Engineer: The target is YutD, from the Terrabacteria group: MNLTLDNNEYSLIKNNRDGFDEKTIVEKYTDYYEPFDYIFGDWAYGKLRLKGFYDSNNKSVTIINDIKYIDKYIEENCAYGCRYFLLKKVKKGKDKND

The starting antibody Fv, numbered sequentially along each chain: VH: EVQLVESGGGLVQPGGSLRLSCAASGFTFSDYEMHWVRQAPGKGLEWVARIDPYDGDTNYADSVKGRFTISADTSKNTAYLQMNSLRAEDTAVYYCARDKNTVLLTYFDYWGQGTLVTVSS VL: DIQMTQSPSSLSASVGDRVTITCRASQDIIFGLAWYQQKPGKAPKLLIYSADSLQSGVPSRFSGSGSGTDFTLTISSLQPEDFATYYCQQGLDLPYTFGQGTKVEIK

Computed backbone of the complex, before any changes:
């Protein structure tokens, strides 16, 4: 399943306990998330939170945004049994040759 | 040392019932999700069901949904698989397996020896 | 459901050979891939988790690589005790699914 946010396409690769809600994601999305390879979202107190992650080989990766540590992030920051989802940015294969 | 011991397998007629047990030791049982994975003779592995013993949350493979029930008794460190309305295609070795205790991703770091269930008329 | 396809279905190799087994997921599983070894009459044994992490107690001749949809298990120098069937498994999304297996036979 794909989702377009601004000019970027994302693939939904994880949807835990129906955490994915397109309307709310569109409302919360900003261009801050554009550089990331992944967008993780979870629900706390009925509110959607978003967090960007990079592929481990991305130059911008740090210990707090590396996708290989996502389980640690979830353990430390998400409520037990929380609703969450993970989006992966789809490479733009049809950009104009500008 | 982590140990998982399955029991309760045997021969049963189609439409019959069996209850499998998985006795666990060597770890805090309520901290780990437990799974059943089966393997038909000469075939590959098929995930069957999971339970989180902490809150009782469960999921089932479509092939068993409505017929099998996974449960856990934390006071006995034991997971169970109640199998009803058994069919010939349920014939398999049934393994219980411990989830490696990751949140996003699921891997099975310890397995029992398996118990054979044969469904034959 | 995420389908896991292993290649080859079987292989024969000599002691000391480098062996590779591949696993392809029908959709992106990031690094949610495990490898298991199963010897006849025994339960599966976890070798590799998270695509490339070696499980405790597993010999260092076993290694994993890959991400996304394409993954590889490598045995750098095949030993007689490595005669077994190997399975990949995706752990990202329900139902968790296994590859069909690769039987490794010693020549």
């Amino acid at each position: 399943m794909n989702l377009t946010l601004d000019n970027n396409e994302y693939s939904l690769i994880k949807n835990n306990r129906d955490g994915f809600d397109e309307k709310t994601i569109v409302e919360k999305y900003t261009d801050y998330y554009e550089p990331f390879d992944y967008i993780f979202g979870d629900w706390a107190y009925g509110k959607l939170r978003l967090k960007g992650f990079y592929d481990s080989n991305n130059k911008s990766v740090t210990i707090i945004n590396d996708i290989k540590y996502i389980d640690k992030y979830i353990e430390e920051n998400c409520a037990y049994g929380c609703r969450y989802f993970l989006l992966k940015k789809v490479k733009k294969g049809k950009d104009k040759n500008d | 040392e982590v140990q998982l011991v399955e029991s309760g397998g045997g021969l049963v007629q189609p439409g019959g019932s069996l209850r499998l047990s998985c006795a666990a030791s060597g770890f805090t049982f309520s901290d780990y999700e437990m799974h059943w994975v089966r393997q038909a003779p000469g075939k590959g592995l098929e995930w069957v069901a999971r339970i989180d013993p902490y809150d009782g949350d469960t999921n089932y493979a479509d092939s068993v949904k409505g017929r099998f029930t996974i449960s856990a008794d934390t006071s006995k460190n034991t997971a169970y698989l109640q199998m009803n309305s058994l069919r010939a295609e349920d014939t398999a070795v049934y393994y219980c397996a411990r989830d490696k205790n990751t949140v996003l991703l699921t891997y099975f770091d310890y397995w029992g020896q398996g118990t054979l269930v044969t469904v034959s008329s | 459901d995420i389908q896991m396809t292993q290649s080859p279905s079987s292989l024969s190799a000599s002691v000391g050979d480098r062996v590779t087994i591949t696993c392809r997921a029908s959709q992106d599983i990031i690094f949610g891939l495990a490898w298991y070894q199963q010897k006849p009459g025994k339960a599966p044994k976890l070798l590799i988790y998270s695509a490339d992490s070696l499980q405790s107690g597993v010999p260092s001749r076993f290694s994993g690589s890959g991400s996304g949809t394409d993954f590889t298990l490598t045995i750098s120098s095949l030993q007689p005790e490595d005669f077994a069937t190997y399975y990949c498994q995706q752990g990202l999304d329900l139902p968790y699914t296994f590859g069909q297996g690769t039987k490794v036979e010693i020549k």

Analyst: Every structure and binding effect here is a computational prediction, not a measurement.

Engineer: Claim: VH D57R/L104P with VL L92V is predicted to bind better than the starting design. Agree or disagree?

Analyst: Disagree; it is predicted to bind worse, with no reliable pose. In the parent, VH Asp57 forms a salt bridge with target Arg17, so arginine may bring repulsion. VH Leu104 and VL Leu92 provide both packing and backbone hydrogen bonds, which proline could disturb at 104. The swaps can't be judged separately.

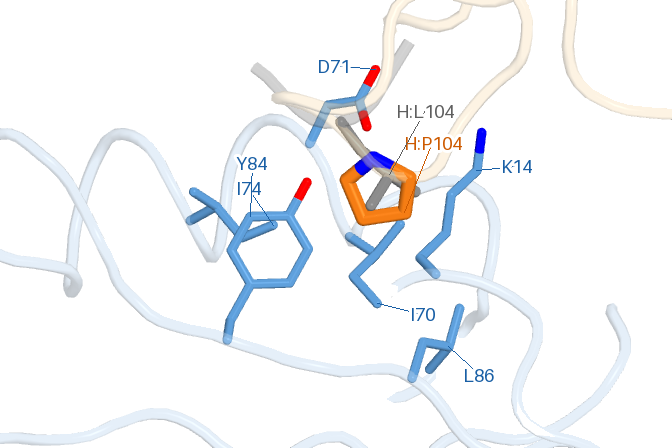
VH L104P near target Lys14, Asp71, Ile74 and Tyr84, with the old side chain gray, the new one orange and target residues blue. Here and below, any dashes link polar atoms that lie close in one sampled model; the text counts only contacts that most of the models share.

Engineer: So if I introduce VL F31D/L92E, does predicted binding go down?

Analyst: Yes, it drops, and the pose is uncertain. VL Phe31 rests against target Ile67 and Lys68, and VL Leu92 against target Ile13 and Lys14. Acids probably replace that nonpolar contact poorly, even with lysines nearby.

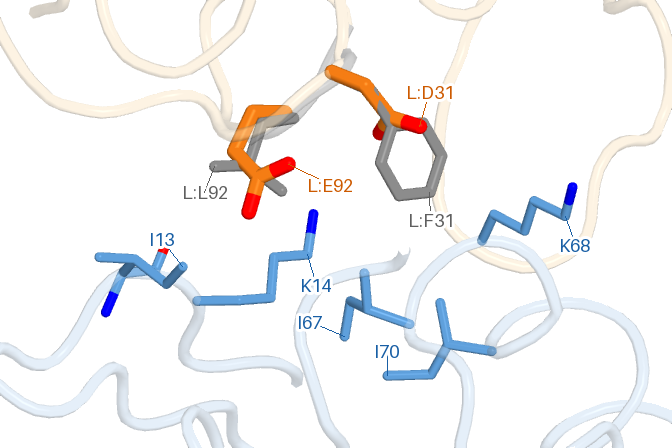
VL F31D/L92E overlaid on the parent's pose, near target Ile13, Lys14, Ile67 and Lys68.

Engineer: True or false: VH T102L/L104F strengthens predicted binding.

Analyst: True, it improves greatly, and this becomes the parent. VH 102 only grazes target Asp71 either way. In CDR-H3, Phe104 keeps leucine's contacts with target Lys14, Ile74 and Tyr84 and its backbone bond to Asp71. It adds packing against Ile70, Asp71 and Leu86, plus a backbone bond to Lys14. The ring plausibly fills this largely nonpolar pocket better, though both swaps may contribute.

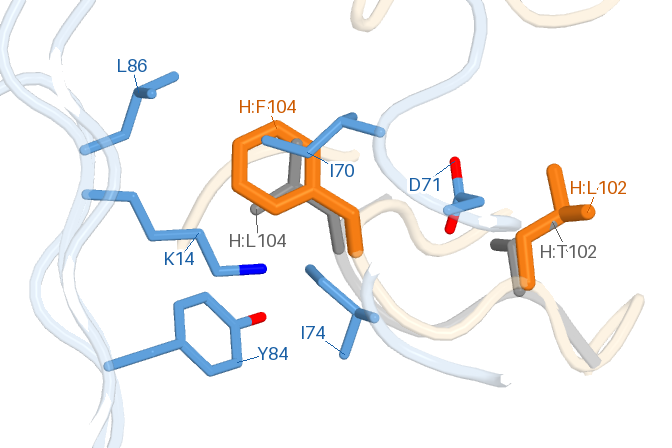
VH T102L/L104F with target Lys14, Ile70, Asp71, Ile74, Tyr84 and Leu86.

Engineer: Classify the predicted effect of VH F104N with VL D28Y: increased, decreased or unchanged binding.

Analyst: Sharply decreased, without a dependable pose. Small, polar asparagine seems a poor substitute for the ring in that pocket, and tyrosine cannot keep VL Asp28's salt bridge to target Lys88.

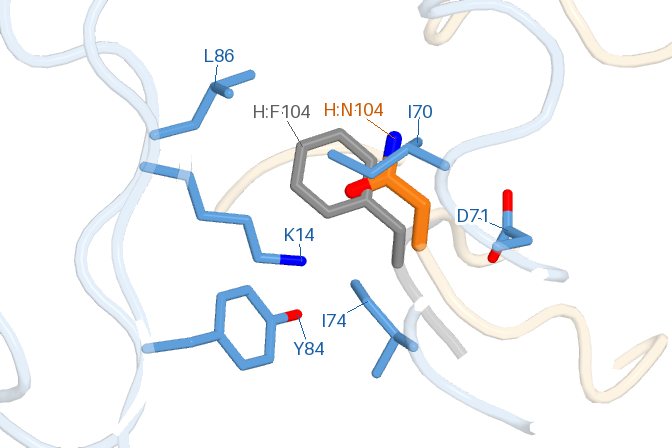
VH F104N overlaid on the parent's pose, among target Ile70, Ile74, Tyr84 and Leu86.

Engineer: My claim is that VH L102W/L105Q with VL L92V beats the parent in the predictions. Do you agree?

Analyst: No, it fares far worse and finds no convincing placement. VH Leu102 and Leu105 hardly reach the target, so their contacts explain little. Valine may be too short to copy VL Leu92's fit against target Ile13 and Lys14.

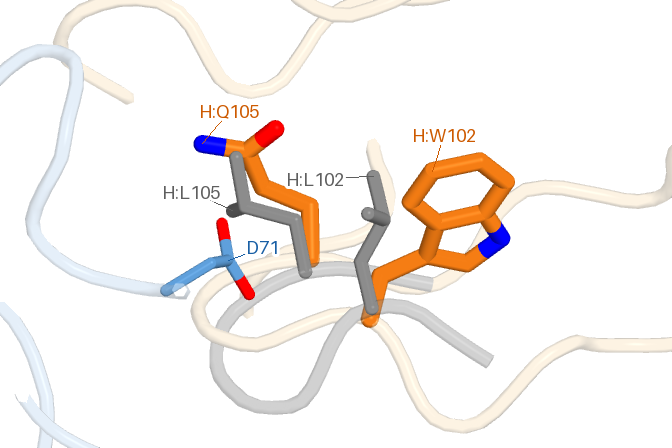
VH L102W/L105Q overlaid on the parent's pose, beside target Asp71.

Engineer: If I introduce VH F104L with VL S53D, is binding expected to fall?

Analyst: Yes, it falls. VL Asp53 turns a glancing contact with target Lys68 into a salt bridge. But VH Leu104 gives up packing against target Asp71, Ile74 and Leu86 and the backbone bond to Lys14, and VL Leu92 stops leaning on Lys14. Those losses apparently outweigh the new charge pair.

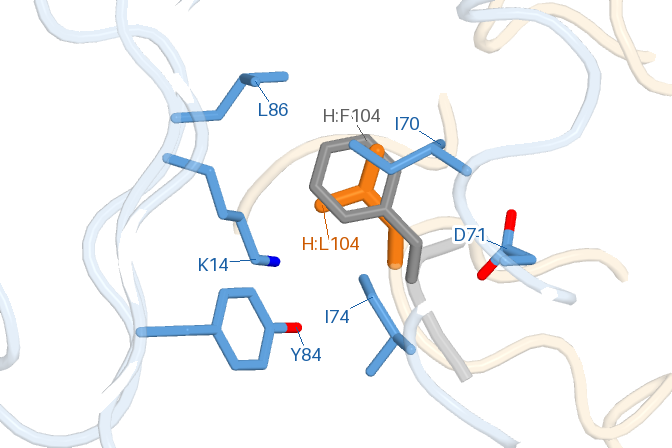
VH F104L with target Lys14, Ile70, Asp71, Ile74, Tyr84 and Leu86.

Engineer: True or false: VL D93N strengthens modelled binding.

Analyst: True, it improves, and the swap is carried forward. VL Asp93, in CDR-L3, has no lasting target contact, whereas asparagine hydrogen-bonds to the backbone of target Ile13. Its amide can donate a hydrogen bond as a carboxylate cannot, which may be the reason. VL Asp28 also gains packing against target Lys88.

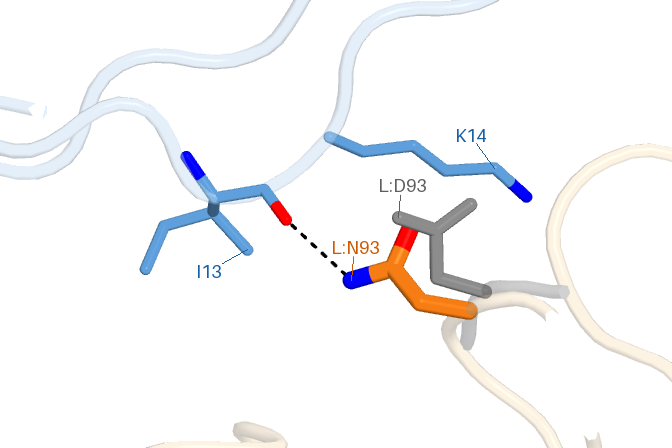
VL D93N beside target Ile13 and Lys14.

Engineer: How do you classify the predicted effect of VH V103T/F104V with VL N93R?

Analyst: Binding is greatly decreased, and the pose shifts. VH Thr103 loses valine's packing against target Ile74 and Glu75, while VH Val104 no longer reaches Ile74 or Tyr84. VL Arg93 bonds to target Ser11 instead of the Ile13 backbone. New contacts from VH Asp52 and Tyr54 to target Arg17 seem not to compensate.

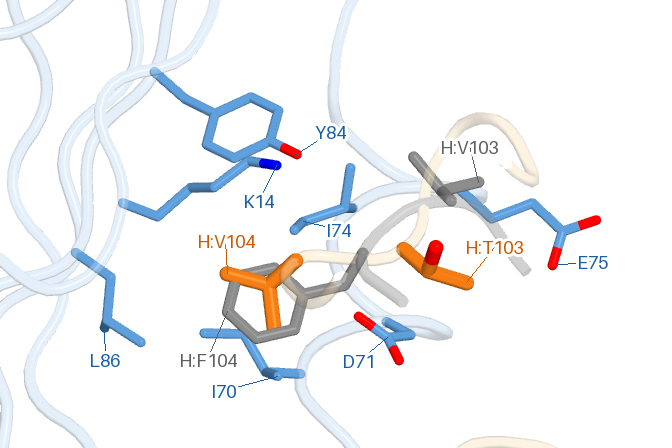
VH V103T/F104V with target Ile70, Asp71, Ile74, Glu75 and Tyr84.

Engineer: Claim: VH F104W/L105F with VL S50D is a better predicted binder than the parent. Agree?

Analyst: Disagree; it comes out far worse, with no trustworthy pose. Tryptophan may be too large for the pocket VH Phe104 occupies. However, VH Leu105 and VL Ser50, which just brush target Asp71 and Lys68 respectively, change too, so the cause is open.

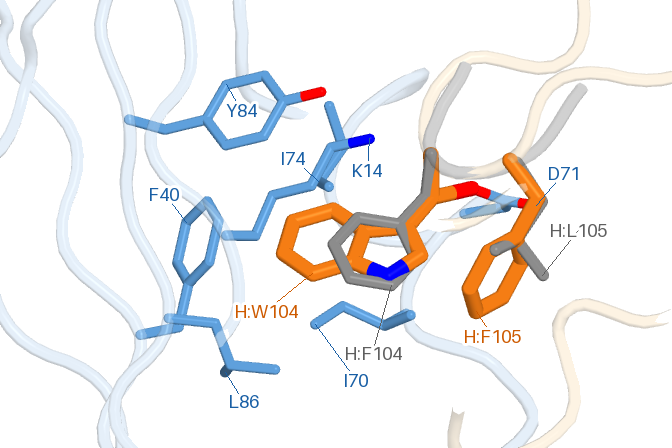
VH F104W/L105F with target Lys14, Phe40, Ile70, Ile74, Tyr84 and Leu86.

Engineer: So with VH F104L alone, does predicted binding go down?

Analyst: Yes, steeply. Leucine keeps both backbone bonds, to target Lys14 and Asp71, but loses packing against Ile70, Asp71 and Leu86. This isolates the value of phenylalanine and suggests that it lies in how much of the pocket the ring covers.

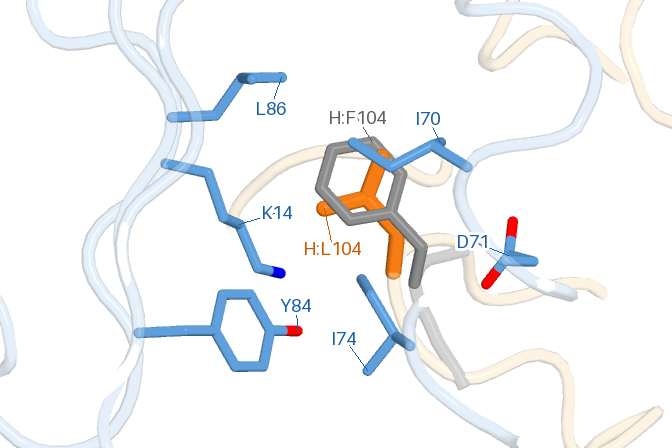
VH F104L with target Lys14, Ile70, Asp71, Ile74, Tyr84 and Leu86.

Engineer: True or false: VH F104W with VL D52Q/L92Y should strengthen binding.

Analyst: False; predicted binding is much weaker and the pose unresolved. Glutamine cannot keep VL Asp52's salt bridge to target Lys68. Larger rings might also crowd both the VH 104 pocket and VL 92's place beside target Ile13.

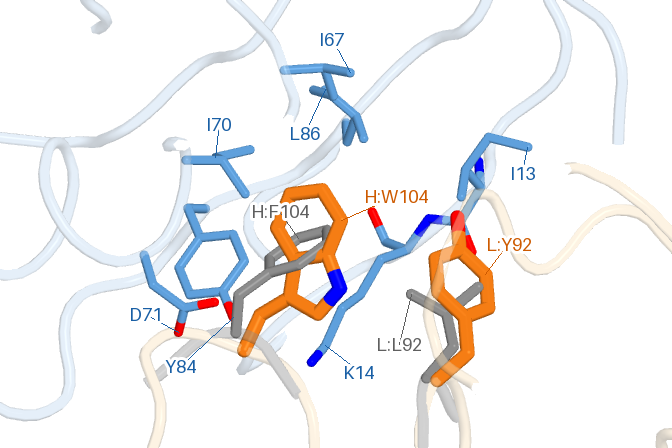
VH F104W and VL L92Y overlaid on the parent's pose, near target Ile13, Lys14, Ile70 and Tyr84.

Engineer: Is modelled binding increased, decreased or unchanged by VH L102T with VL I30E/N93D?

Analyst: Markedly decreased, in a different pose. VH Thr102 sits closer against target Asp71, but VL Glu30 loses isoleucine's contact with target Tyr38, and VL Asp93 loses the bond to the Ile13 backbone. Neither acid finds a steady partner, which probably contributes.

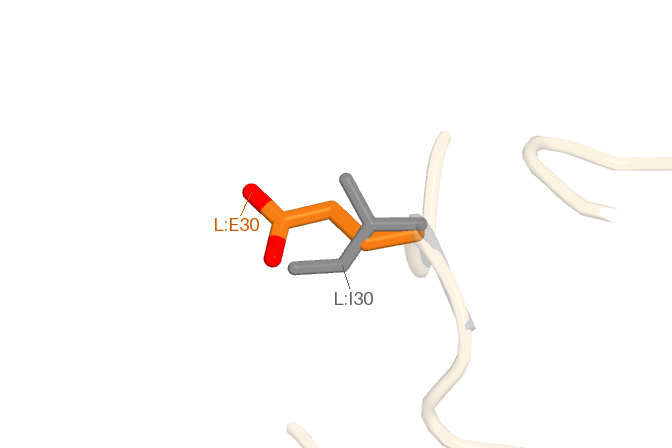
VL I30E with the parent overlaid on the new pose, and no target residue near enough to draw.

Engineer: Agree or disagree: the VL L92D variant is predicted to outperform the parent.

Analyst: Disagree; it does far worse, and no pose is credible. VL Leu92 lies against target Ile13 while its backbone bonds to Lys14. A short, charged side chain presumably suits that spot badly, and this swap alone is enough to cause the drop.

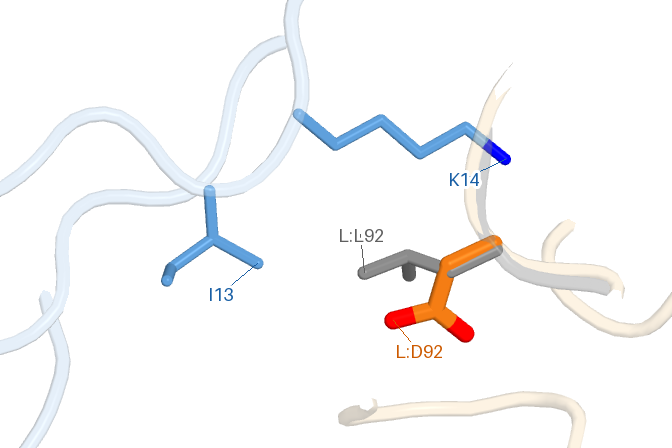
VL L92D overlaid on the parent's pose, beside target Ile13 and Lys14.

Engineer: If I bring in VH D55V/D57Q with VL D52Q, does computed binding go down?

Analyst: Yes, it drops. VH Asp55 and Asp57 both lose salt bridges to target Arg17: valine merely skims target Tyr80, and glutamine keeps a hydrogen bond to Arg17. VL Gln52 loses the bridge to target Lys68. Together, these charge pairs appear useful.

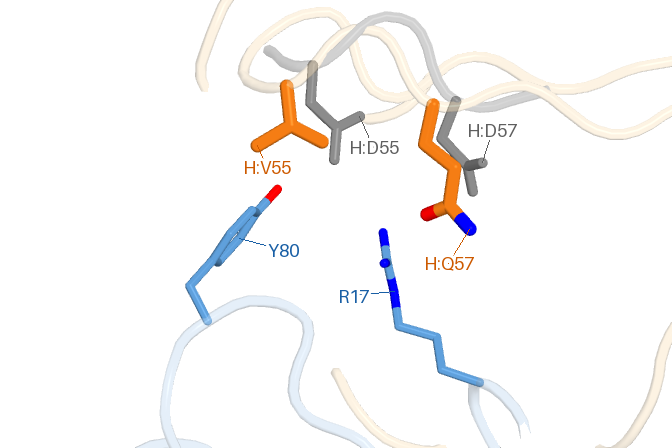
VH D55V/D57Q with target Arg17 and Tyr80.

Engineer: True or false: VH L102I with VL D52S improves predicted binding.

Analyst: False; it gets much weaker. VH 102 still only grazes target Asp71, but VL Ser52 loses the Lys68 bridge. VH Val103 and Phe104 lose their backbone bonds to Asp71, and VL Phe31 leaves target Ile67. VH Asp52 gains a bridge to target Arg17, but the like-charged VH Arg50 also comes close. The loops may be seated less well.

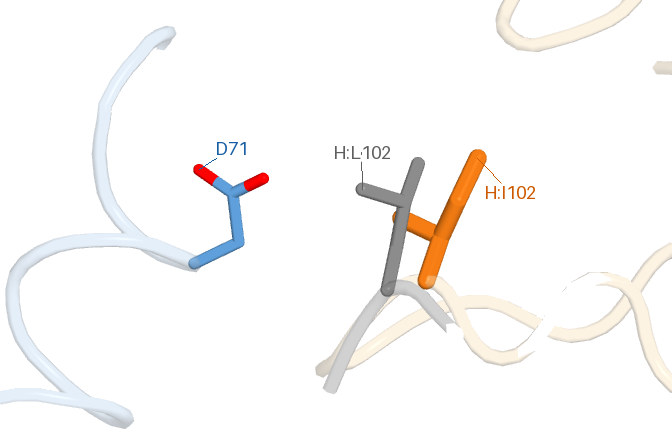
VH L102I beside target Asp71.

Engineer: Classify the predicted effect of VH V103K/L105Y/Y107F on binding.

Analyst: Increased, so this is the new parent. VH Lys103 keeps valine's packing against target Ile74 and Glu75, plausibly through its long carbon chain, and adds a backbone bond to Tyr84 alongside the one to Asp71. VH Tyr105 makes only faint contact, and VH 107 has no steady contact either way. VL Ile30 takes over target Ile67 from VL Phe31. No single swap can be credited.

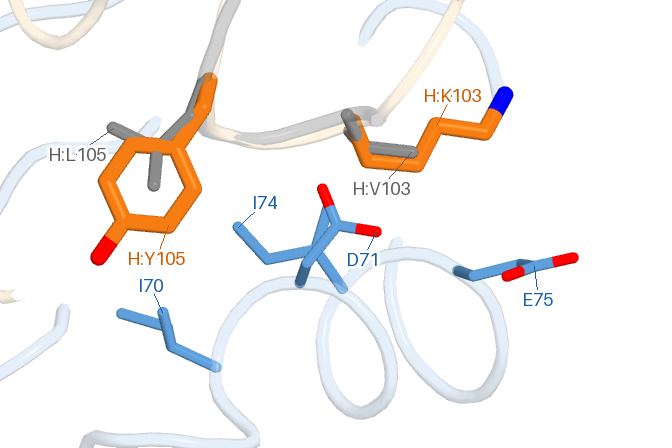
VH V103K/L105Y with target Ile70, Asp71, Ile74 and Glu75.

Engineer: Claim: VH L102I alone gives a better predicted binder. Agree or disagree?

Analyst: Disagree; it comes out worse, although isoleucine touches target Asp71 more fully and VH Asp57 gains a bridge to target Arg17. VH Arg50 again approaches Arg17, a possible repulsion, but the contacts don't clearly explain the result.

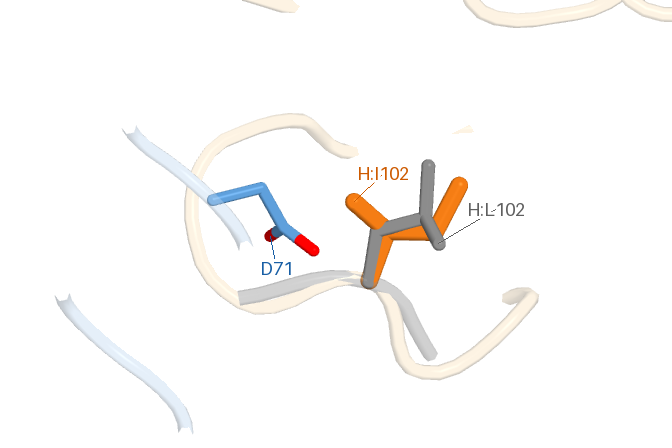
VH L102I beside target Asp71.

Engineer: So if I introduce VL I30Y, does predicted binding go down?

Analyst: Yes, by a lot. VL Tyr30 keeps target Tyr38 but trades Ile67 for Ile13. VL Asp28 loses its packing against target Lys88, and VH Arg50 nears target Arg17. The bulkier ring may unsettle the fit around CDR-L1.

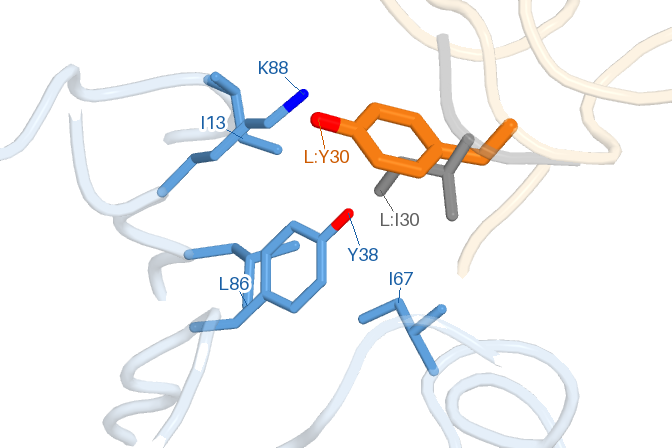
VL I30Y with target Ile13, Tyr38, Ile67, Leu86 and Lys88.

Engineer: Which design is best overall?

Analyst: The one carrying VH T102L/V103K/L104F/L105Y/Y107F and VL D93N, which has a confidently modelled interface and is predicted to bind far better than the start: VH: EVQLVESGGGLVQPGGSLRLSCAASGFTFSDYEMHWVRQAPGKGLEWVARIDPYDGDTNYADSVKGRFTISADTSKNTAYLQMNSLRAEDTAVYYCARDKNLKFYTFFDYWGQGTLVTVSS VL: DIQMTQSPSSLSASVGDRVTITCRASQDIIFGLAWYQQKPGKAPKLLIYSADSLQSGVPSRFSGSGSGTDFTLTISSLQPEDFATYYCQQGLNLPYTFGQGTKVEIK

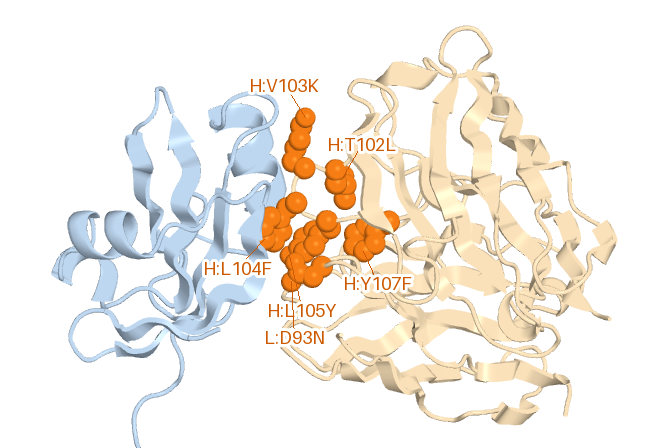
The final complex, with the target pale blue, the binder pale orange and side chains that differ from the start as orange spheres.

Engineer: What does this target want from a binder?

Analyst: The predictions favor phenylalanine at VH 104, set among target Lys14, Ile70, Ile74, Tyr84 and Leu86, with the backbone of VH 103 and 104 bonded to Lys14, Asp71 and Tyr84. Lysine suits VH 103, and leucine does better than isoleucine at VH 102.

On VL, they favor Leu92 and Asn93 along target Ile13 and Lys14, Ile30 against Tyr38 and Ile67, and Phe31 against Lys68. Around these, acids meet the target's positive charges: VH Asp55 with Arg17, VL Asp28 with Lys88 and VL Asp52 with Lys68. VH Tyr54 rests on target Tyr80.

They disfavor leucine at VH 104, aspartate at VL 92 or 93, and tyrosine at VL 30. Other replacements for VH Phe104, acids at VL 30 or 31, and removal of the salt bridges also look unfavorable, though these appear only in combination with other swaps.